# VH and VL swaps against the bacterial ribosomal protein uS17

The target was the small ribosomal subunit protein uS17 from Bacteria, a component of the 30S subunit; the chain used here may be a single domain of it.

Target sequence: MSSPDREISRSRPVEEQVKTTGNREFVGVVTSDKMSKTIVVQVSTKKLHPLYKKYVARSKKYKAHDEKNDAHIGDTVRIQECRPVSKDKCWRLIEIVARAK

The binder was an antibody Fv, a VH domain paired with a VL domain.

Starting VH and VL: VH: QVQLQESGPGLVKPSQTLSLTCTVSGYSITSGANWNWIRQHPGKGLEWIGYISSSGSTNYNPSLKSRVTISRDTSKNQFSLKLSSVTAADTAVYYCARREAPEMYWGQGTLVTVSS VL: DVVMTQSPLSLPVTLGQPASISCRSSQSLVNGNGFAFLEWFQQRPGQSPRLLIYGASNRASGVPDRFSGSGSGTDFTLKISRVEAEDVGVYYCYQTFTSSRTFGQGTKLEIK

Predicted structure:
Amino acid sequence: MSSPDREISRSRPVEEQVKTTGNREFVGVVTSDKMSKTIVVQVSTKKLHPLYKKYVARSKKYKAHDEKNDAHIGDTVRIQECRPVSKDKCWRLIEIVARAK
Amino acid sequence: QVQLQESGPGLVKPSQTLSLTCTVSGYSITSGANWNWIRQHPGKGLEWIGYISSSGSTNYNPSLKSRVTISRDTSKNQFSLKLSSVTAADTAVYYCARREAPEMYWGQGTLVTVSS
Amino acid sequence: DVVMTQSPLSLPVTLGQPASISCRSSQSLVNGNGFAFLEWFQQRPGQSPRLLIYGASNRASGVPDRFSGSGSGTDFTLKISRVEAEDVGVYYCYQTFTSSRTFGQGTKLEIK
């Protein structure tokens, strides 16, 4: 007889995001922008060395997708984990935090 | 020239879903910005709710994550907030905001009252 | 979650005098590349917030030079060299270092 929820049952659904929650984010510096739609981002952290009991700097490089080729070497960027764009690229540029000087 | 305008019901009953839409003009929501929801409780401070990125990725405040969905409608250039199972504690002014670092551009805000 | 603690929470200031607001974070907001993920927002009465300072010390576009930010690690400060009547409002620090963005409690600045 009546629709299940007449006020909104047929409303045009909003276009839904496709990503799951809980994706990790890192911030780092772009060290390479030479490939189309791909940047290399160096993320630096401090880790406690188990033998020396001192914090030491560690860095790791990540390939991230930059759809608009917007980020350049020296930019500070935020990348987010995503479904693989390619075999080696499971990160995506989500924000340019600061441009290189 | 970019404008953000929040819209939706100003009054929501407890246990229902709060639903707000931000209409964006002068800028495509699929461009390189992040699209945020932030709220401000009466007489209290600001609380970040979450964002949807230009690529559709979402990130949510962990304290709200189980109740929050942020989505977008690229054909209308809109993004939306749904907060389920609301209580009086969810009464607040709700802002949408465009984050294009370093800048952050805020809408006018809309008051949502959760009351019987 | 990163806890952001502001002091004072209420700041009455004589017009024309300096003001200083402290923000402390429960963990460092400076990444291994030296960037500080600390921002300051101003909310004037009846208005939406606006960005004043980013990267701990950089003024946003259109912000008068009487506003300055400093600090690193976990301790940050916003200073107003000479408070004007238009500076009345609430000031928030905000961290973007973690995926869970958090605000300080706010500091209400008012003219006494």

Residues are numbered sequentially along each chain shown, not by an antibody scheme. Every structure here was modelled and every verdict on binding was computed from a modelled interface; nothing was measured.

The site was mostly a strand surface. Val27, Val29, Ile94, Ile96, Val97 and Ala98 of the target offered greasy contact, while Glu25, Arg78, Arg92, Glu95 and Arg99 placed charges among them. Asp70 and Lys68 sat in a neighbouring loop. In the starting model, VH Arg99 formed a salt bridge with target Glu95, VH Asn59 hydrogen-bonded to Glu25, and VL Phe37 lay against Val27, Thr76 and Val97.

Each variant below was compared with the reference, meaning the best design so far.

Variant 1. The swaps were VH Ser31Arg, Asn34Leu and Ser55Tyr. Ser31 had only grazed target Lys68, Asn34 had hydrogen-bonded to the backbone of Ile94, and Ser55 had brushed Arg92. Under this variant, interaction with the target was predicted to be favoured, and it became the reference. The pose shifted. Tyr55 hydrogen-bonded to Asp70 and lay against Leu93 and Ile94, Leu34 rested on Glu95, and Arg31 found no lasting partner. Tyr55's broader contact may have outweighed the lost Asn34 bond, though the swaps were not separated.

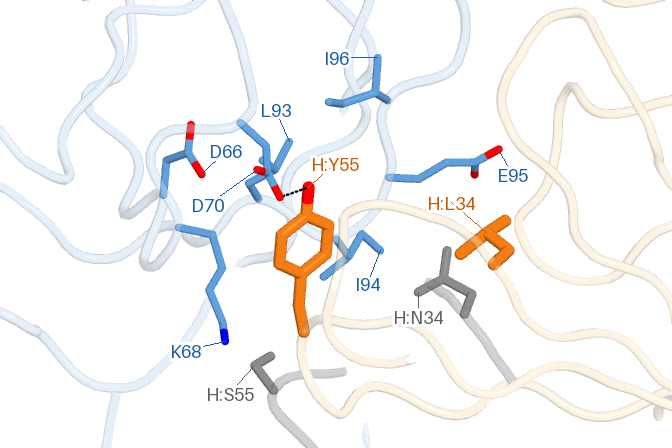
VH Ser55Tyr and Asn34Leu, old side chains gray and new ones orange, beside target residues in blue that include Asp70, Leu93, Ile94 and Glu95. Dashes in these pictures mark polar contacts in a single prediction; the text counts only contacts that most of the models share.

Variant 2. Consider VL Asn31Ala with Asn33Leu. Asn31 had skimmed target Val27; Asn33 had lain against Val29 and hydrogen-bonded to Ser44. Relative to the reference, predicted affinity was neither raised nor lowered, so the reference stayed. Ala31 now grazed Ser44, and Leu33 made light contact with Val27, Gly28, Val29 and Thr76. Leucine's side chain cannot hydrogen-bond, but its spread of greasy contact possibly made up for that.

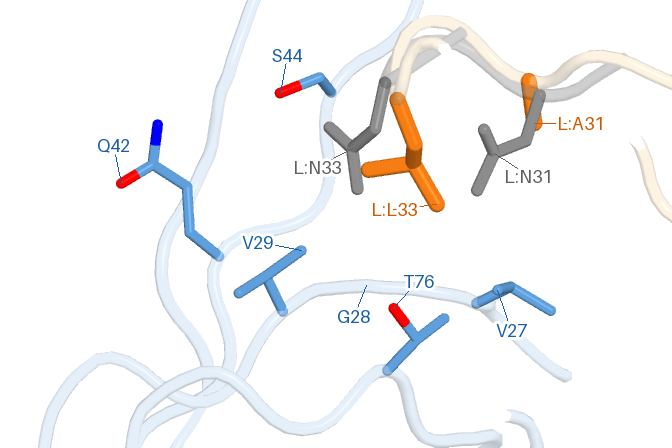
VL Asn33Leu and Asn31Ala near target Val27, Val29, Ser44 and Thr76.

Variant 3. This one joined VH Thr58His and Arg99Met to VL Gly32Tyr. Thr58 had brushed target Gln17, Arg99 had brushed Val97, and Gly32 had paired backbone to backbone with Ser44. With these swaps, the binder was predicted to bind the target less tightly, and the reference was kept. His58 and Met99 held no steady contact, while Tyr32 lay over Ser44, Thr45 and Lys46. As the pose shifted, VH Arg31 gained a salt bridge with Asp70 and Glu100 reached Ile96 and Arg99, but Ala101 left Val97. The contacts alone do not explain the drop.

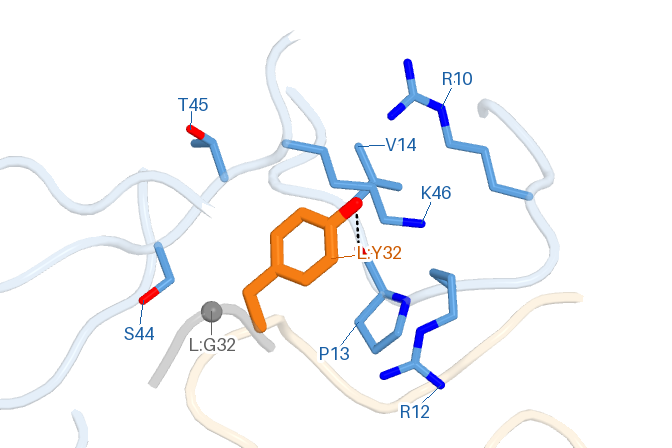
VL Gly32Tyr near target Ser44, Thr45 and Lys46.

Variant 4. Here VL Asn31Val was paired with Gly32Gln. In the reference, Asn31 skimmed target Val27 and Gly32 held its backbone pairing with Ser44. The predicted bond with the target was as strong as in the reference, which did not change. Val31 still skimmed Val27. Gln32 gave up the backbone pairing but rested its side chain on Ser44, and neighbouring Asn33 hydrogen-bonded to Thr76. Those polar contacts plausibly balanced the loss.

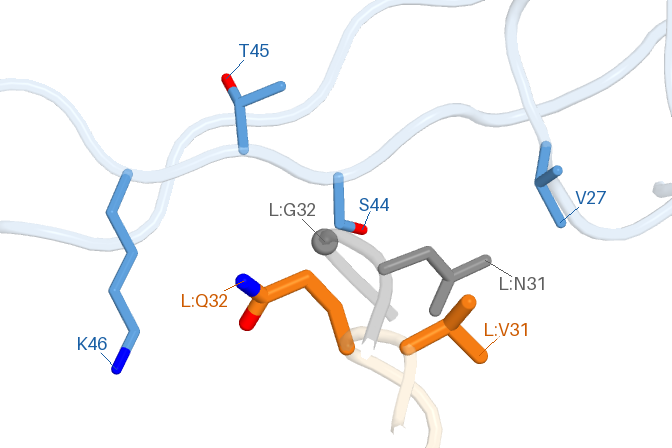
VL Gly32Gln and Asn31Val near target Val27, Ser44, Thr45 and Lys46.

Variant 5. The swaps were VH Ser53Gln and Tyr60Ala. Ser53 had just reached target Ile94, and Tyr60 had no steady contact. Under this variant, interaction with the target was predicted to be unaffected, and the reference stood. Gln53 did no more than Ser53, and Ala60 touched nothing lasting. Tyr55 moved off Ile94 onto Glu67 and Arg92, adding a hydrogen bond to the backbone of Glu67. Neither swapped residue carried much contact, which probably explains the tie.

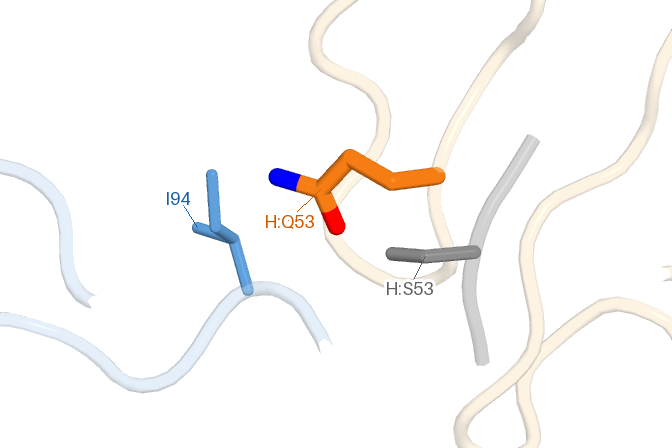
VH Ser53Gln near target Ile94.

Variant 6. Consider VH Ser53Asp with VL Arg101Tyr. Ser53 had skimmed target Ile94; Arg101 had bridged to Glu95 while sitting near the like-charged Arg78. Relative to the reference, predicted affinity was again neither raised nor lowered, and nothing was carried forward. Asp53 formed a salt bridge with Arg92, and Tyr101 hydrogen-bonded to Glu25 and Arg78. In the shifted pose, VH Tyr51 and Asn59 also bonded to Glu25, but Leu34 left Glu95 and Tyr55 exchanged Leu93 and Ile94 for Arg92. New polar contacts seem to have offset the losses.

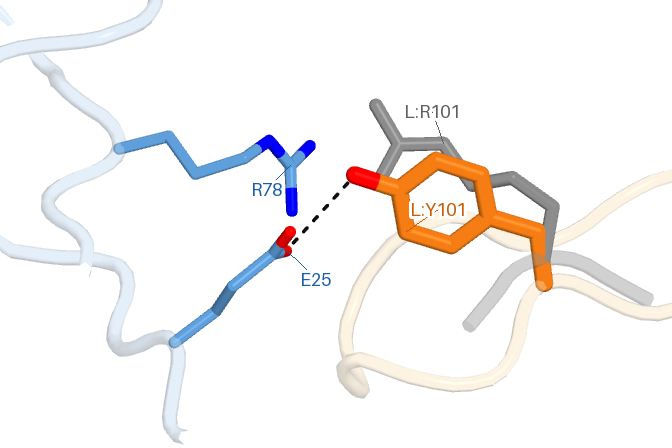
VL Arg101Tyr near target Glu25 and Arg78, with the old binder laid onto the new pose.

Variant 7. This variant combined VH Gly32Ile and Arg99Lys. Gly32 had grazed target Asp70, and Arg99 had grazed Val97. With these swaps, the binder was predicted to bind the target more tightly, and both entered the new reference. Ile32 lay against Asp70, Leu93, Ile94 and Ile96, while Lys99 only brushed Glu95. Tyr55 moved from Ile94 to Arg92. Glycine has no side chain to offer, so isoleucine's greasy surface is the likelier source of the gain, though no variant isolated it.

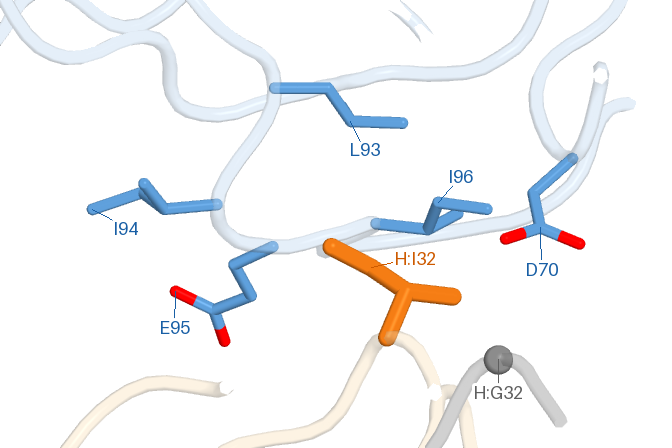
VH Gly32Ile near target Asp70, Leu93, Ile94, Glu95 and Ile96.

Variant 8. Here VH Leu34Phe was paired with VL Gly32Tyr. Leu34 had rested on target Glu95, and Gly32 had lightly met Ser44. The predicted bond with the target was far weaker than in the reference, which was retained. Yet Phe34 touched both Ile94 and Glu95, and Tyr32 covered Ser44 and Ala57. Contact grew on paper, so the listed contacts do not account for so large a fall.

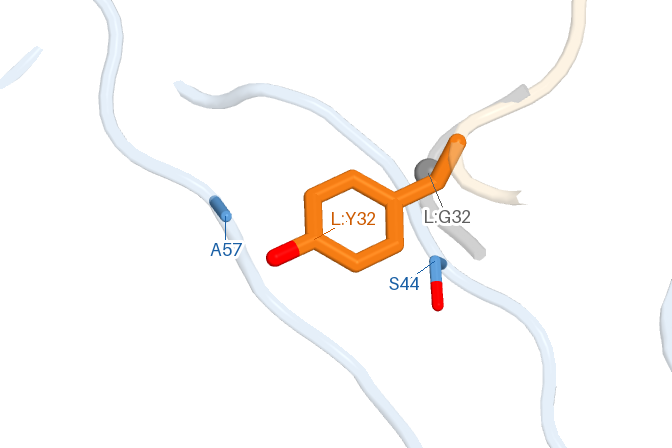
VL Gly32Tyr near target Ser44 and Ala57.

Variant 9. The swaps were VH Tyr51Met and VL Phe97Val. Tyr51 had brushed target Glu25, Arg78 and Ile94, and Phe97 had hydrogen-bonded to Arg78 through its backbone. Under this variant, interaction with the target was predicted to be disfavoured, and the reference held. Met51 lost steady contact, whereas Val97 kept the backbone bond. Losing the tyrosine's light contacts may have contributed, but the two swaps were not tested apart.

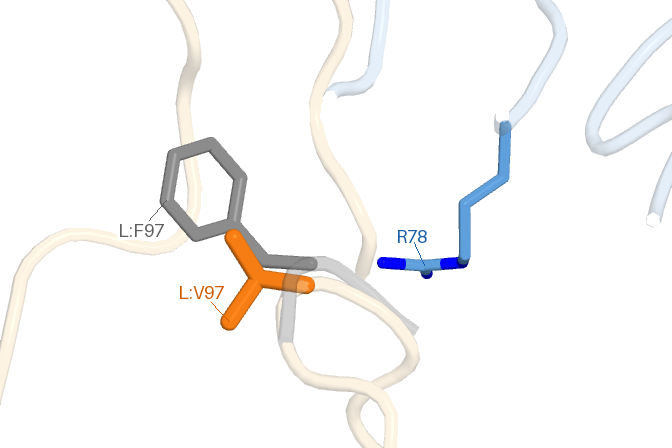
VL Phe97Val near target Arg78.

Variant 10. Consider VH Glu100Leu with Pro102Ala. Neither old residue had a steady contact with the target. Relative to the reference, predicted affinity was raised, and both swaps were carried forward. Leu100 settled on Ile96 and Ala102 skimmed Val97. Between them, Ala101 paired backbone to backbone with Ile96 and moved from Val97 to Ala98; Arg31 also came to rest on Lys68. A greasy side chain suits Ile96 better than a charged one, which may explain part of the gain.

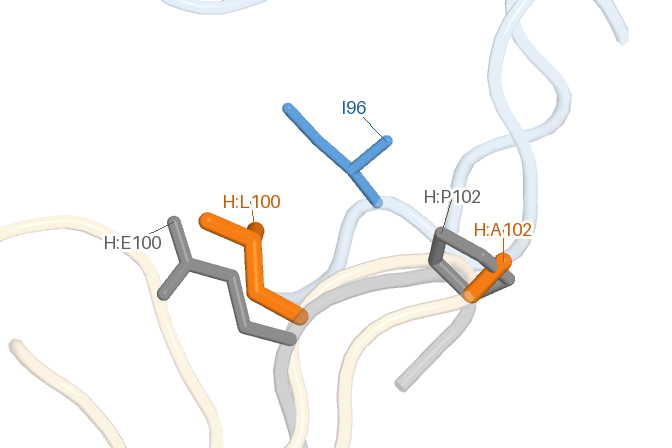
VH Glu100Leu and Pro102Ala near target Ile96.

Variant 11. This one joined VH Ile32Phe to Ala102Leu. Ile32 had lain against target Asp70, Leu93, Ile94 and Ile96, and Ala102 had skimmed Val97. With these swaps, the binder was predicted to bind the target much less tightly, and the reference was unchanged. Phe32 kept its partners and added Glu95, while Leu102 met Arg99. But the pose shifted: Arg31 lost Lys68 and its salt bridge with Asp70, and Leu100 lost Ile96. The added bulk may have disturbed these neighbours.

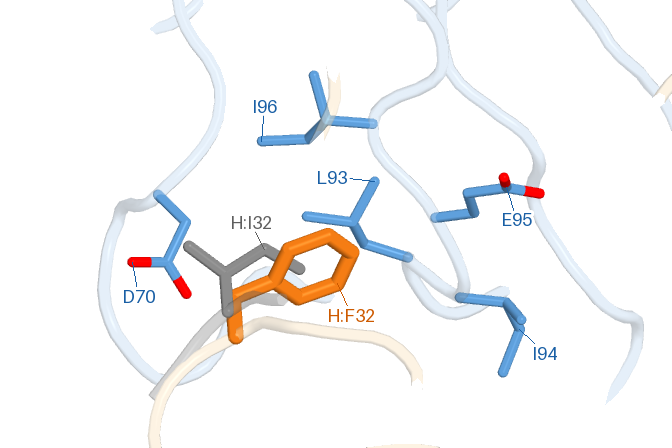
VH Ile32Phe near target Asp70, Leu93, Ile94, Glu95 and Ile96.

Variant 12. Here VH Ile32Asp, Leu100Phe and Ala101Pro came together. Ile32 had covered target Asp70, Leu93, Ile94 and Ile96; Leu100 had rested on Ile96; Ala101 had paired with Ile96's backbone and touched Ala98. The predicted bond with the target was far weaker than in the reference, which remained in place. Asp32 sat near the like-charged Asp70, Phe100 had no steady contact, and Pro101 met Ile96 and Val97 without the backbone bond. Arg31 also lost its salt bridge with Asp70. Exchanging greasy contact for like charge probably hurt, alongside the other losses.

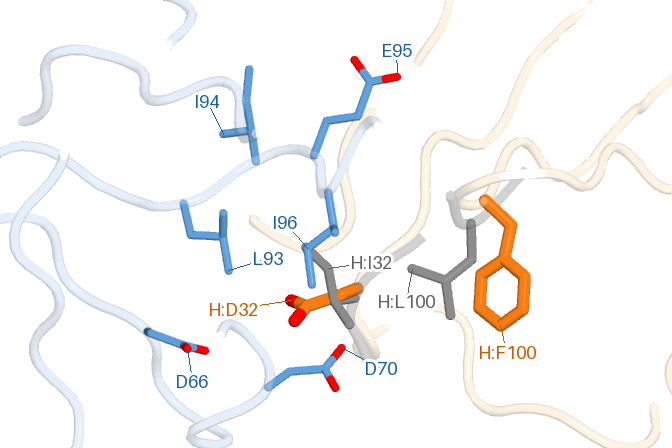
VH Ile32Asp and Leu100Phe near target Asp70, Leu93, Ile94 and Ile96.

Variant 13. The swaps were VH Ser57Glu with VL Asn33Tyr and Phe35Tyr. Ser57 had brushed target Gln80 and Arg92, Asn33 had touched Val29 and hydrogen-bonded to Ser44, and Phe35 had covered Thr76, Val97 and Ala98. Under this variant, interaction with the target was predicted to be disfavoured, and the reference stayed. Glu57 gained a hydrogen bond to Gln80. Tyr33 lay on Val29 and Ser44 without the old bond, and Tyr35 lost Thr76. In the shifted pose, VL Tyr54 left Ala98. The lost contacts may have outweighed the new bond.

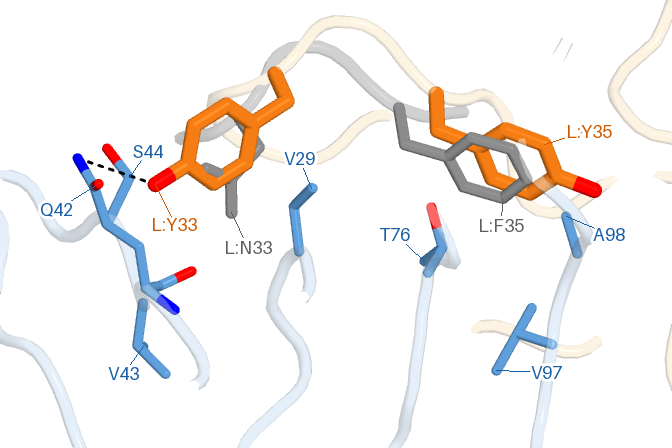
VL Asn33Tyr and Phe35Tyr near target Val29, Ser44, Thr76, Val97 and Ala98.

Variant 14. Consider VH Leu100Val with VL Gly32Ala and Phe35Asn. Leu100 had rested on target Ile96, Gly32 had paired with Ser44's backbone, and Phe35 had covered Thr76, Val97 and Ala98. Relative to the reference, predicted affinity was lowered, and no swap was kept. Val100 only skimmed Ile96, Ala32 touched Ser44 and Thr45 without the backbone bond, and Asn35 grazed Thr76. The pose shifted, and new hydrogen bonds from Ile32's backbone to Asp70 and from Tyr55 to the backbone of Glu67 did not compensate. Smaller or more polar side chains probably left the greasy patches poorly covered.

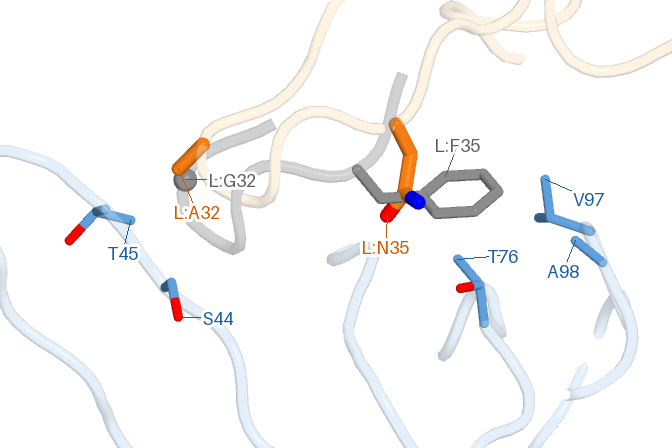
VL Gly32Ala and Phe35Asn near target Ser44, Thr45, Thr76, Val97 and Ala98.

Variant 15. This variant combined VH Tyr55Pro and Leu100Arg. Tyr55 had lain against target Arg92, and Leu100 against Ile96. With these swaps, the binder was predicted to bind the target less tightly, leaving the reference as it was. Pro55 touched Arg92 and Ile94, but Arg100 sat near the like-charged Arg99. Across the interface, VL Gly32 lost its pairing with Ser44, and Phe35 and Phe37 both lost Thr76. Placing positive charge near Arg99 instead of a greasy contact on Ile96 is a likely contributor.

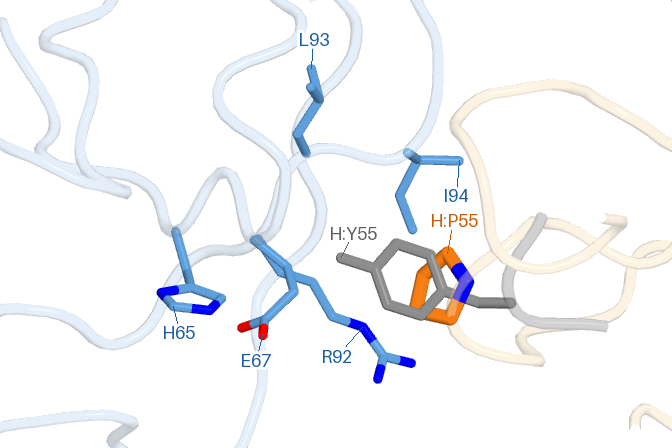
VH Tyr55Pro near target His65, Glu67, Arg92, Leu93 and Ile94.

Variant 16. Here VH Ile32Leu was paired with Leu34Tyr. Ile32 had covered target Asp70, Leu93, Ile94 and Ile96, and Leu34 had rested on Glu95. The predicted bond with the target was far weaker than in the reference, which was not replaced. Leu32 kept the greasy partners but exchanged Asp70 for Glu95, and Tyr34 still met Glu95. The pose shifted, Leu100 lost Ile96, and VL Gly32 lost its pairing with Ser44. Tyrosine's extra size at 34 may have driven the shift, but this was not isolated.

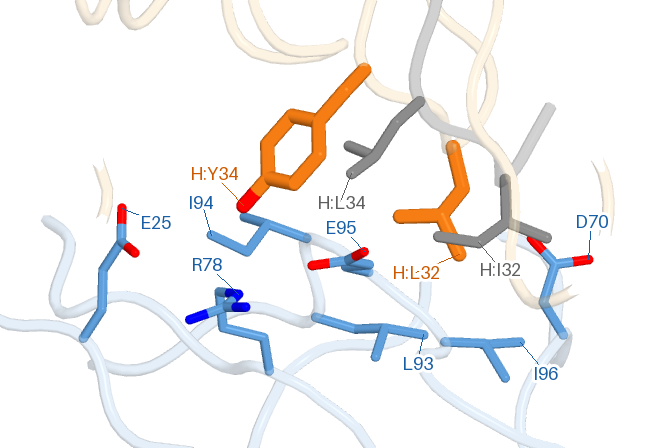
VH Ile32Leu and Leu34Tyr near target Asp70, Leu93, Ile94, Glu95 and Ile96.

Variant 17. The swaps were VH Leu34Arg and VL Arg101Asp. Leu34 had rested on target Glu95; Arg101 had bridged to Glu95 near Arg78. Under this variant, interaction with the target was predicted to be disfavoured, and the reference stood. Arg34 formed its own salt bridge with Glu95 but sat near the like-charged Arg78, and Asp101 had no steady contact. With the pose shifted, VL Phe97's backbone lost Arg78 and Gly32 lost Ser44. In effect one salt bridge replaced another, probably without repaying the other losses.

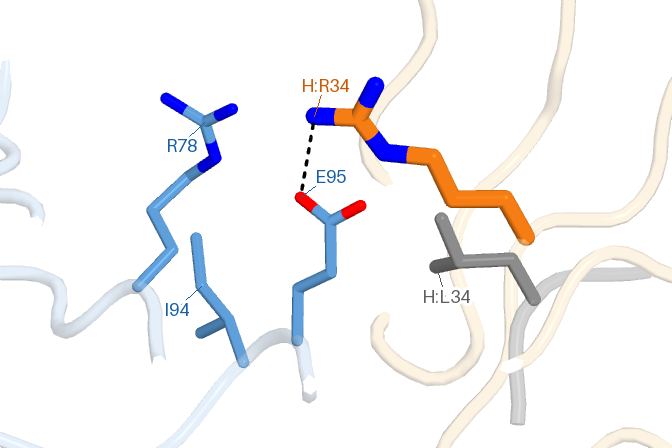
VH Leu34Arg near target Arg78, Ile94 and Glu95.

Variant 18. Consider VH Leu34Val with VL Phe35Leu. Leu34 had rested on target Glu95, and Phe35 had covered Thr76, Val97 and Ala98. Relative to the reference, predicted affinity was lowered, and neither swap was adopted. Val34 still met Glu95, but Leu35 kept only Thr76. Tyr55 gained Leu93, while Ile32 lost Ile94 and VL Tyr54 lost Ala98. Reduced coverage by the smaller side chains is a reasonable explanation.

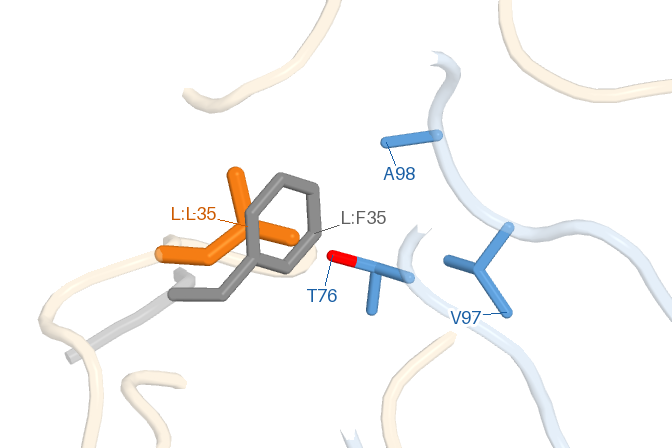
VL Phe35Leu near target Thr76, Val97 and Ala98.

The overall best was therefore the reference set by variant 10, carrying VH Ser31Arg, Gly32Ile, Asn34Leu, Ser55Tyr, Arg99Lys, Glu100Leu and Pro102Ala, with VL unchanged. It was predicted to bind far better than the starting design.

Final VH and VL: VH: QVQLQESGPGLVKPSQTLSLTCTVSGYSITRIALWNWIRQHPGKGLEWIGYISSYGSTNYNPSLKSRVTISRDTSKNQFSLKLSSVTAADTAVYYCARKLAAEMYWGQGTLVTVSS VL: DVVMTQSPLSLPVTLGQPASISCRSSQSLVNGNGFAFLEWFQQRPGQSPRLLIYGASNRASGVPDRFSGSGSGTDFTLKISRVEAEDVGVYYCYQTFTSSRTFGQGTKLEIK

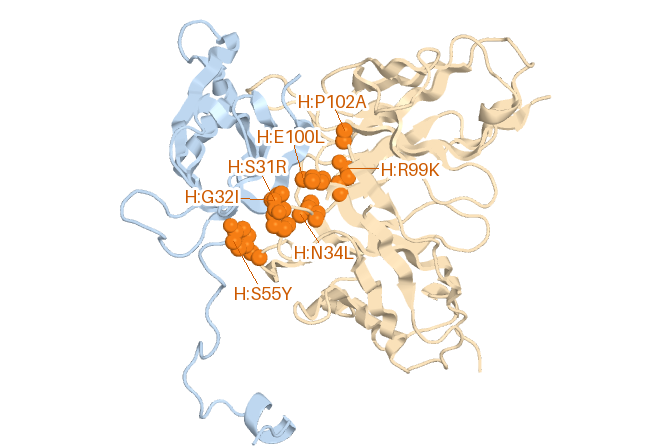
The whole final complex, target pale blue and binder pale orange, with side chains that differ from the start shown as orange spheres.

What does this target want from a binder? The predictions favor a greasy VH centre over Leu93, Ile94 and Ile96. Isoleucine at VH 32 and leucine at VH 100 supplied it; aspartate at 32 and arginine at 100 appeared in weaker variants, as did other greasy residues at both positions, so shape may matter as well as polarity. At VH 34, leucine beside Glu95 was favored over phenylalanine, tyrosine, arginine and valine, though each came with another swap.

Around that centre, the predictions favor arginine at VH 31, where it can pair with Asp70, and tyrosine at VH 55, which adapted to several neighbours. VH 53 looked tolerant.

On the VL side, phenylalanine at 35 is the safest choice over Thr76, Val97 and Ala98, since tyrosine, asparagine and leucine all appeared in weaker variants. VL 32 and 33 near Ser44 seemed more forgiving: glutamine at 32 and leucine at 33 held level, while tyrosine at either position came only in weaker combinations. At VL 101, arginine or tyrosine kept useful contacts near Glu25, Arg78 and Glu95; aspartate did not.

The main things to avoid are like charges near Asp70 or Arg99, extra bulk at VH 34, and trading broad greasy contact for a single polar bond. Most swaps were tested in combination, so these remain leanings of the predictions, not settled rules.